# Designing a minibinder against RaiA

The target is the ribosome-associated translation inhibitor RaiA from Denitromonas.

Target sequence: MMHVDIKSQGFEMTPALRNYTLQRLQSSLGRIRDRARHVSVHLSDENGPRGGVDKRCLVAIHIAGGAPVVIEDTREDMYSAIDRVSKRAMNSLMRRLSRTHARRGRESRRPVMDALANTDEPA

Starting binder: DDDDDDDGSTSSFAAFLKKHGTRLSKAIEAAKKDPSKRPELLRALLEILKEFRSKGWSKKEMSFLLSIIIYELEDFDQ

Here is the predicted structure of the unmutated complex.
């Protein structure tokens, strides 16, 4: 099960917003949830000069054996920021895993893609 | 798409997380393969926390950072 930690700053977190954030990330990342072991979310109201485009969603996705994937977006509406980050996070994670898969393909001897011998011995 | 340059308006905290997340991940892998590199891992952790303290970020940002550190260290135990 993918663990999602959601924190807020500069505004009151509502149950509706918390549930939306959780559901949106689980929907976006669900097919790869066993690779995304933990997701940390920071929702903030930046207190911009007028409060226009100041709703920030920052997400860090932890994948085994790699640096975390960090995505953030700022919108006028917090729900829009969450939507944008969720889509971008999935795209970024897939790109990261495609690079890892390519290295792994080369490592498992027949490179449909490039792979390195730095995962296990049979490299 | 936007995921390649998703940090067109990256906050200083997000940039800090990207930089030190990569650094920590690499230090963890090195210490897993070579126990003599464990002091370098400790130094990386201390430097991350010192830099965080100098930024004046909030308790919520500290909690977020600690979650990242904890989950990265769980990879060390694997």
């Amino acid at each position: 099960m993918m663990h999602v930690d959601i924190k807020s700053q500069g505004f009151e977190m509502t149950p509706a917003l918390r549930n939306y954030t959780l559901q949106r990330l689980q929907s976006s990342l669900g097919r790869i949830r066993d690779r995304a072991r933990h997701v940390s979310v920071h929702l903030s109201d930046e207190n911009g000069p007028r409060g226009g485009v100041d709703k920030r969603c920052l997400v860090a996705i932890h994948i085994a054996g790699g640096a975390p994937v960090v995505i953030e977006d700022t919108r006028e509406d917090m729900y829009s920021a969450i939507d944008r980050v969720s889509k971008r996070a999935m795209n970024s994670l897939m790109r990261r895993l495609s690079r890892t898969h390519a290295r792994r393909g080369r490592e498992s001897r027949r490179p449909v893609m490039d792979a390195l011998a730095n995962t296990d011995e049979p490299a | 798409d936007d995921d390649d340059d998703d940090d067109g308006s990256t906050s200083s905290f997000a940039a800090f997380l990207k930089k030190h997340g990569t650094r920590l991940s690499k230090a963890i892998e090195a210490a897993k393969k070579d126990p003599s590199k464990r002091p370098e891992l400790l130094r990386a952790l201390l430097e991350i926390l010192k830099e965080f303290r100098s930024k004046g970020w909030s308790k919520k940002e500290m909690s977020f950072l600690l979650s990242i550190i904890i989950y990265e260290l769980e990879d060390f135990d694997q």

Nothing here has been made or tested: all structures and binding effects are predictions.

## The binder's N-terminal loop, helix 1 and position 64

What do D6E, in the binder's N-terminal loop, and K33Q, in its helix 1, do?

Result: The design ranks about level with the starting binder, which remains the incumbent. Neither position holds a steady contact with the target before or after, which probably explains the tolerance.

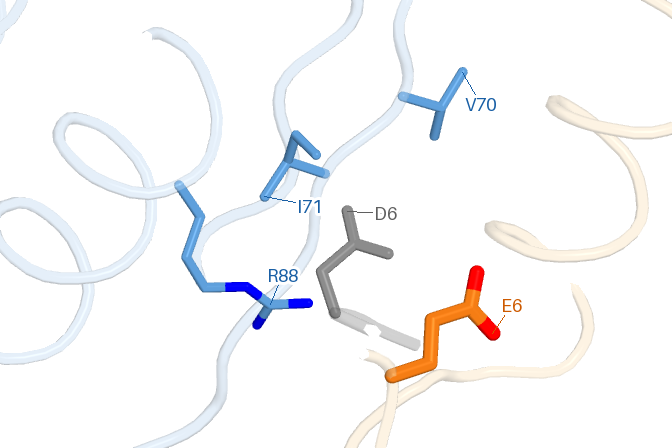
D6E near target Val70, Ile71 and Arg88, with the old side chain gray, the new one orange and target residues blue. Here and below, any dashes link polar atoms that lie close in one sampled model; only those that persist from model to model count as bonds in the text.

What happens with K18A in helix 1 and F64Y in helix 3?

Result: The pair ranks far worse and is dropped. In the incumbent, Lys18 rests against target Val70, and Phe64 lies across the target's strands at Ser40, Val41, His42, Leu58 and Ala60. Tyrosine's hydroxyl might fit poorly there, but the mutant has no reliable modelled placement, so neither its contacts nor the cause can be established.

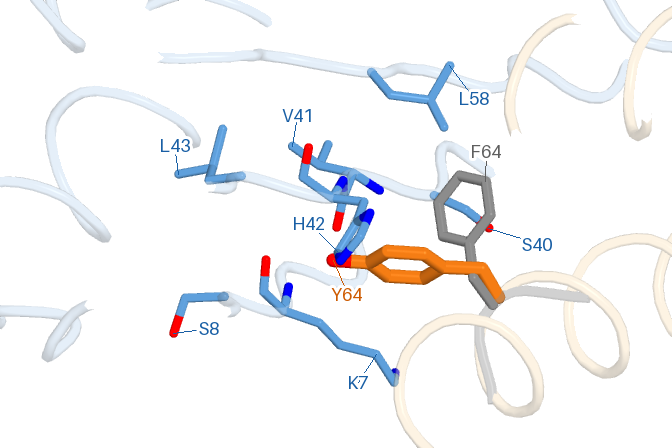
F64Y, overlaid on the earlier pose, with target Ser40, Val41, His42 and Leu58.

How does the binder respond to T10M in the N-terminal loop with A14G in helix 1?

Result: Predicted binding is essentially unchanged, and the incumbent stays. Met10 leans on target Glu72, which threonine only grazed, while Gly14 loses most of alanine's contact with that residue. The effects may cancel, or both may be small.

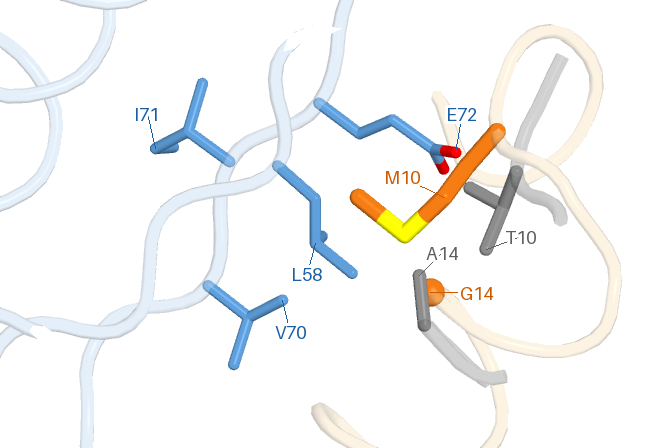
T10M and A14G with target Leu58, Val70 and Glu72.

## The ends of helix 3

What does K60S do near the start of helix 3?

Result: It is predicted to improve binding and becomes the incumbent. Lys60 hydrogen-bonded to the backbone of target Ser8. Serine instead sits against target Gln9 and hydrogen-bonds to it and to target His42. A short polar side chain seems to suit this spot better than a long, positive one.

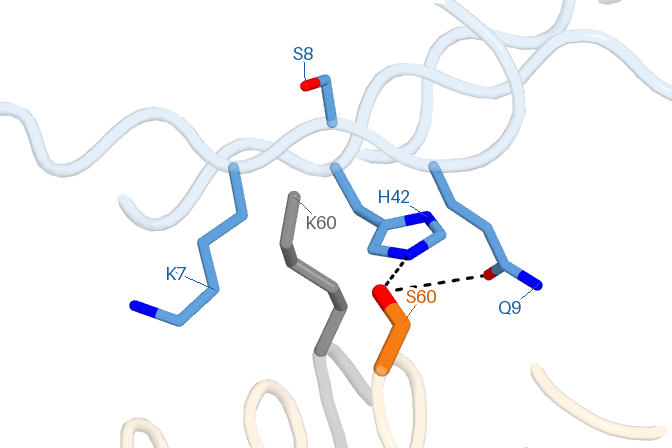
K60S with target Lys7, Ser8, Gln9 and His42.

What about T22R in helix 1 with E72Q, late in helix 3?

Result: This design ranks better, and both mutations are carried forward. Arg22, like threonine, only brushes target Ala67. The binder's Gln72 stays against target Pro68 but gives up glutamate's hydrogen bond to target His62. Elsewhere, binder Glu61 gains a salt bridge to target Arg56, and binder Ser25 loses a hydrogen bond to the backbone of target Gly66. These mixed changes credit neither mutation individually.

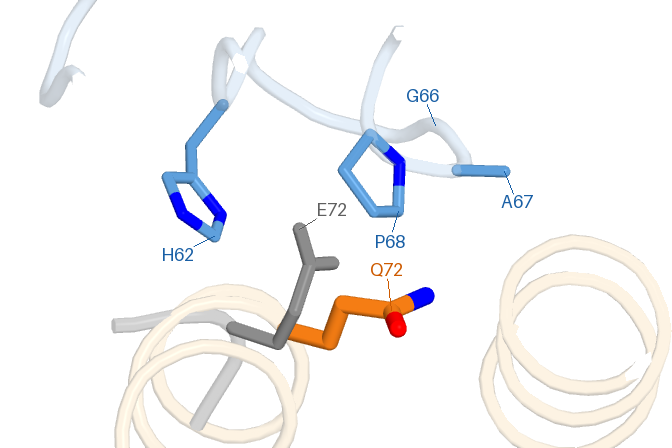
E72Q with target His62, Gly66, Ala67 and Pro68.

## Where helices 1 and 3 meet the target

How does K18W, in helix 1, fare?

Result: It is predicted to bind worse and is discarded. Lysine lay against target Val70, whereas tryptophan hardly reaches it. A flexible chain may settle against this valine more easily than a broad, rigid ring.

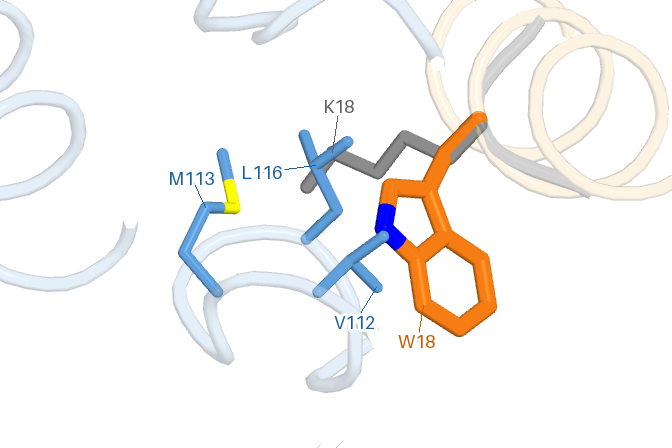
K18W, with the old binder overlaid on the new pose, near target Val112, Met113 and Leu116.

What does A14G do alone?

Result: The ranking hardly moves, so Ala14 stays. Glycine only skims target Glu72, where alanine's methyl group rested, and binder Leu17 loses contact with target Val70. Neither contact appears essential.

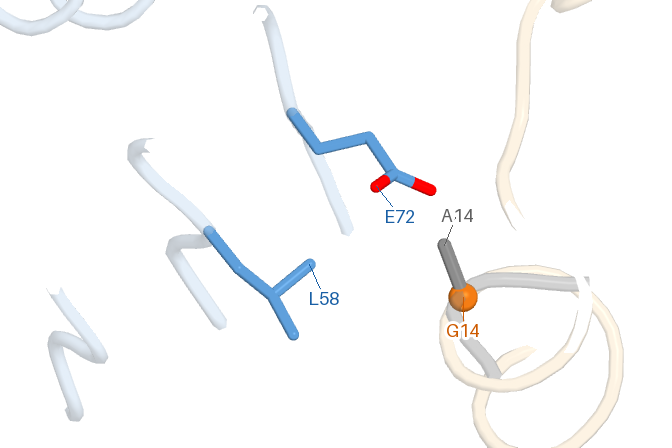
A14G with target Leu58 and Glu72.

What follows from F64H and Y71M, both in helix 3?

Result: The design comes out far behind in the prediction and is dropped. His64 retains target His42 and Leu58 but loses Ser40, Val41 and Ala60. Met71 still lies against target His38 and His62, without tyrosine's hydrogen bond to His38. The Glu61 salt bridge also goes. A smaller, more polar ring plausibly covers the strands less well, though either mutation could contribute.

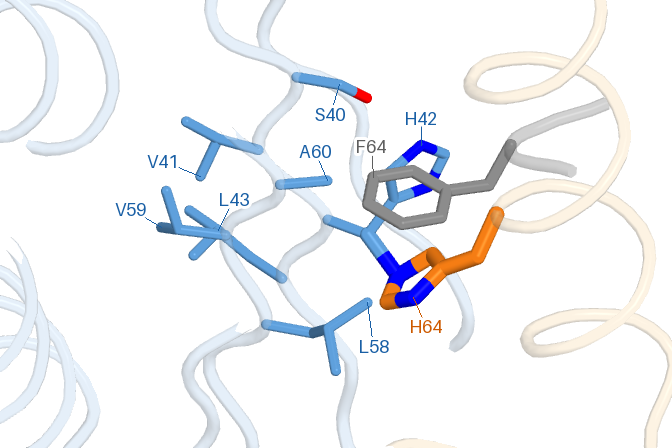
F64H with target Ser40, Val41, His42, Leu58 and Ala60.

What is the effect of S25M in helix 1 with D75N at the end of helix 3?

Result: Together they are predicted to impair binding, and neither is kept. Met25 spreads along the target's Gly65–Ala67 loop but loses serine's hydrogen bond to the Ala67 backbone. Neutral Asn75 gives up aspartate's salt bridge to target Arg37 and its hydrogen bond to the target's Gly65 backbone. Binder Ser11 and Glu61 also let go of target Arg56. The lost polar contacts may outweigh the added packing.

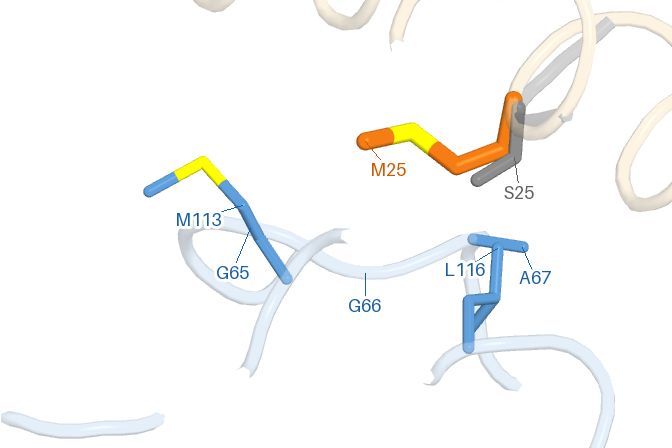
S25M, with the old binder overlaid on the new pose, beside target Gly65, Gly66 and Ala67.

## Helix 3 along the target's strands

What do the neighbouring mutations S60E and E61Q do?

Result: The prediction is about even, leaving the incumbent in place. Glu60 stays against target Gln9 without serine's hydrogen bond to target His42, and Gln61 loses the salt bridge to target Arg56. Both bonds seem dispensable, so the earlier gain from K60S may owe something to simply removing lysine.

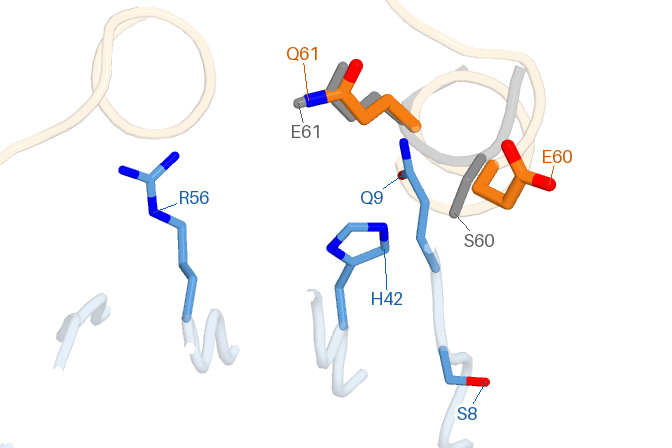
S60E and E61Q with target Gln9, His42 and Arg56.

How do D7L in the N-terminal loop and I68L in helix 3 compare with the incumbent?

Result: They rank about the same and are not adopted. Leu7 loses a salt bridge to target Arg84, but also removes a negative charge near target Asp73. Leu68 keeps isoleucine's contact with target Ala60 and trades Pro68 for His62, suggesting that either aliphatic shape fits.

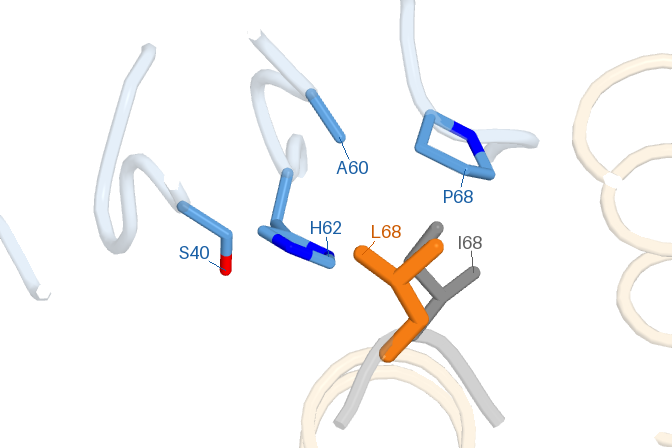
I68L with target Ser40, Ala60, His62 and Pro68.

What happens with L17A in helix 1 and F64V in helix 3?

Result: The design ranks worse and is set aside. Ala17 still meets target Val70, but Val64 retains only target Leu58 from phenylalanine's broad footprint. The binder shifts, its Lys18 leaves target Val70, and its Ser11 loses hydrogen bonds to target Arg56 and Glu72. Valine is hydrophobic but probably too small, although L17A may share the cost.

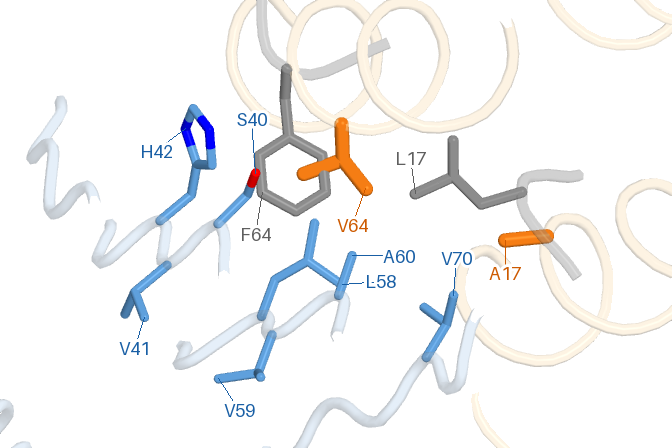
L17A and F64V with target His42, Leu58, Ala60 and Val70.

What about E61A with F64S, both in helix 3?

Result: Predicted binding is far worse, and the incumbent holds. Ala61 cannot form the salt bridge to target Arg56. Ser64 hydrogen-bonds to target His42 but abandons the rest of the ring's footprint, and binder Ser11 again loses hydrogen bonds. Since losing that salt bridge was tolerated earlier, the missing ring is the likelier cause.

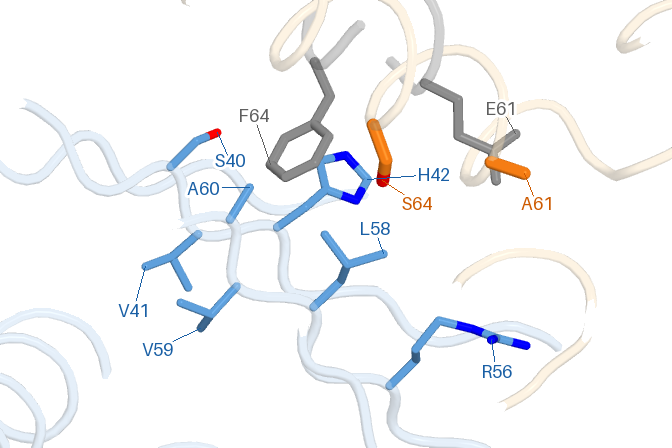
E61A and F64S with target His42, Arg56, Leu58 and Ala60.

## The target's Gly65–Ala67 loop and nearby strands

What do S25A and E29R, both in helix 1, do?

Result: The pair comes out ahead in the prediction and becomes the incumbent. Ala25 gives up the hydrogen bond to the target's Ala67 backbone and nestles against Gly66 and Ala67. Position 29 has no steady target contact with either charge. Alanine may offer a snug fit and a steadier helix, but its share of the gain is not isolated.

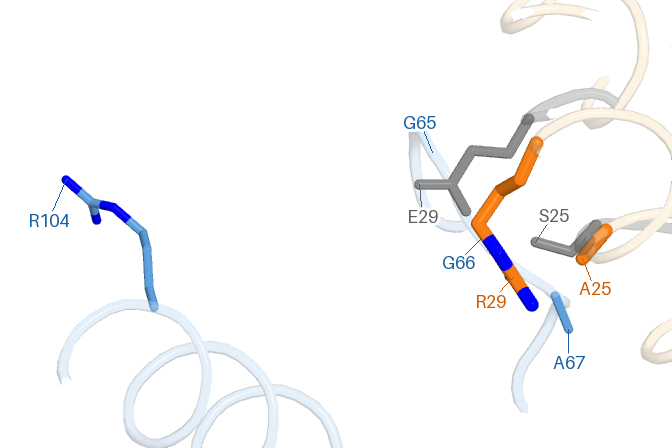
S25A and E29R with target Gly65, Gly66, Ala67 and Arg104.

How does the binder fare with A25M in helix 1 and F64W in helix 3?

Result: It is predicted to bind far worse, so both are discarded. Met25 extends its reach to target Gly65. Trp64 keeps phenylalanine's contacts, adds target Lys7 and hydrogen-bonds to the backbone of target Val41. The contacts do not explain the drop; extra bulk at either position may strain the fit.

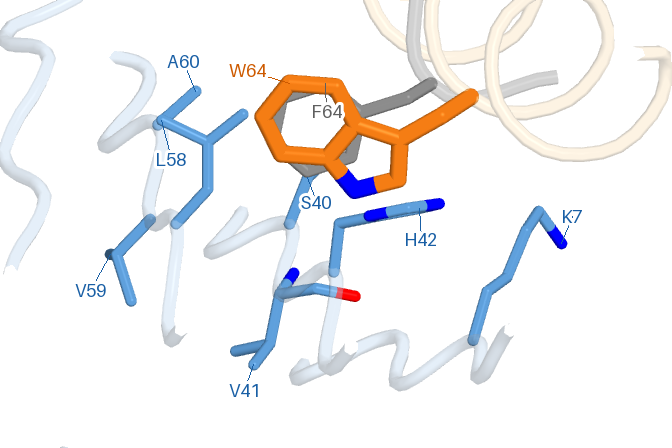
F64W with target Lys7, Val41, His42, Leu58 and Ala60.

What comes of A15R in helix 1 with S67T in helix 3?

Result: This design ranks better, and both mutations are kept. Position 15 has no steady target contact either way, and Thr67, like serine, only grazes target Ser40 and His62. The contacts leave the gain unexplained.

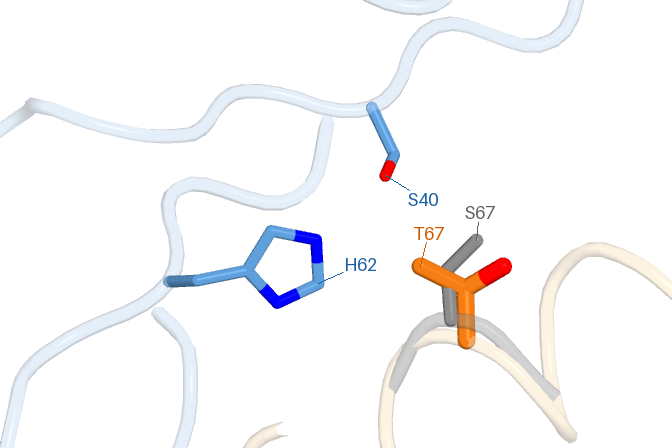
S67T with target Ser40 and His62.

## What RaiA wants from a binder

The best design carries A15R, T22R, S25A, E29R, K60S, S67T and E72Q. It ranks far better than the start, with a confidently predicted interface.

Final binder: DDDDDDDGSTSSFARFLKKHGRRLAKAIRAAKKDPSKRPELLRALLEILKEFRSKGWSKSEMSFLLTIIIYQLEDFDQ

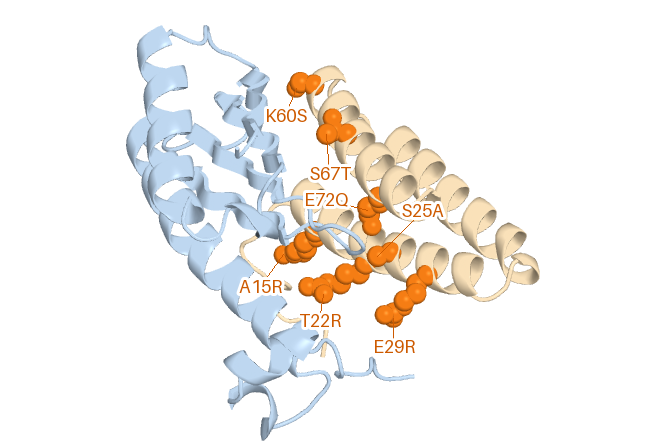
The final complex, with the target pale blue, the binder pale orange and side chains that differ from the start as orange spheres.

The predictions favor phenylalanine at binder position 64, covering target Ser40, Val41, His42, Leu58 and Ala60. Every design replacing it ranks worse, although each also carries another mutation. Beside it, the favored binder has an aliphatic residue at 68 against target Ala60, Tyr71 against target His38 and His62, and Asp75 hydrogen-bonded to the target's Gly65 backbone.

Toward the edges, the predictions favor serine over lysine at binder position 60, facing target Gln9 and His42, and flexible Lys18 against target Val70. They also lean toward a small residue at 25, beside target Gly66 and Ala67. The added arginines come with better designs but have no clear role at the interface.

They argue against tryptophan at 18 and, less directly, against methionine at 25, asparagine at 75, and smaller, bulkier or more polar replacements for Phe64.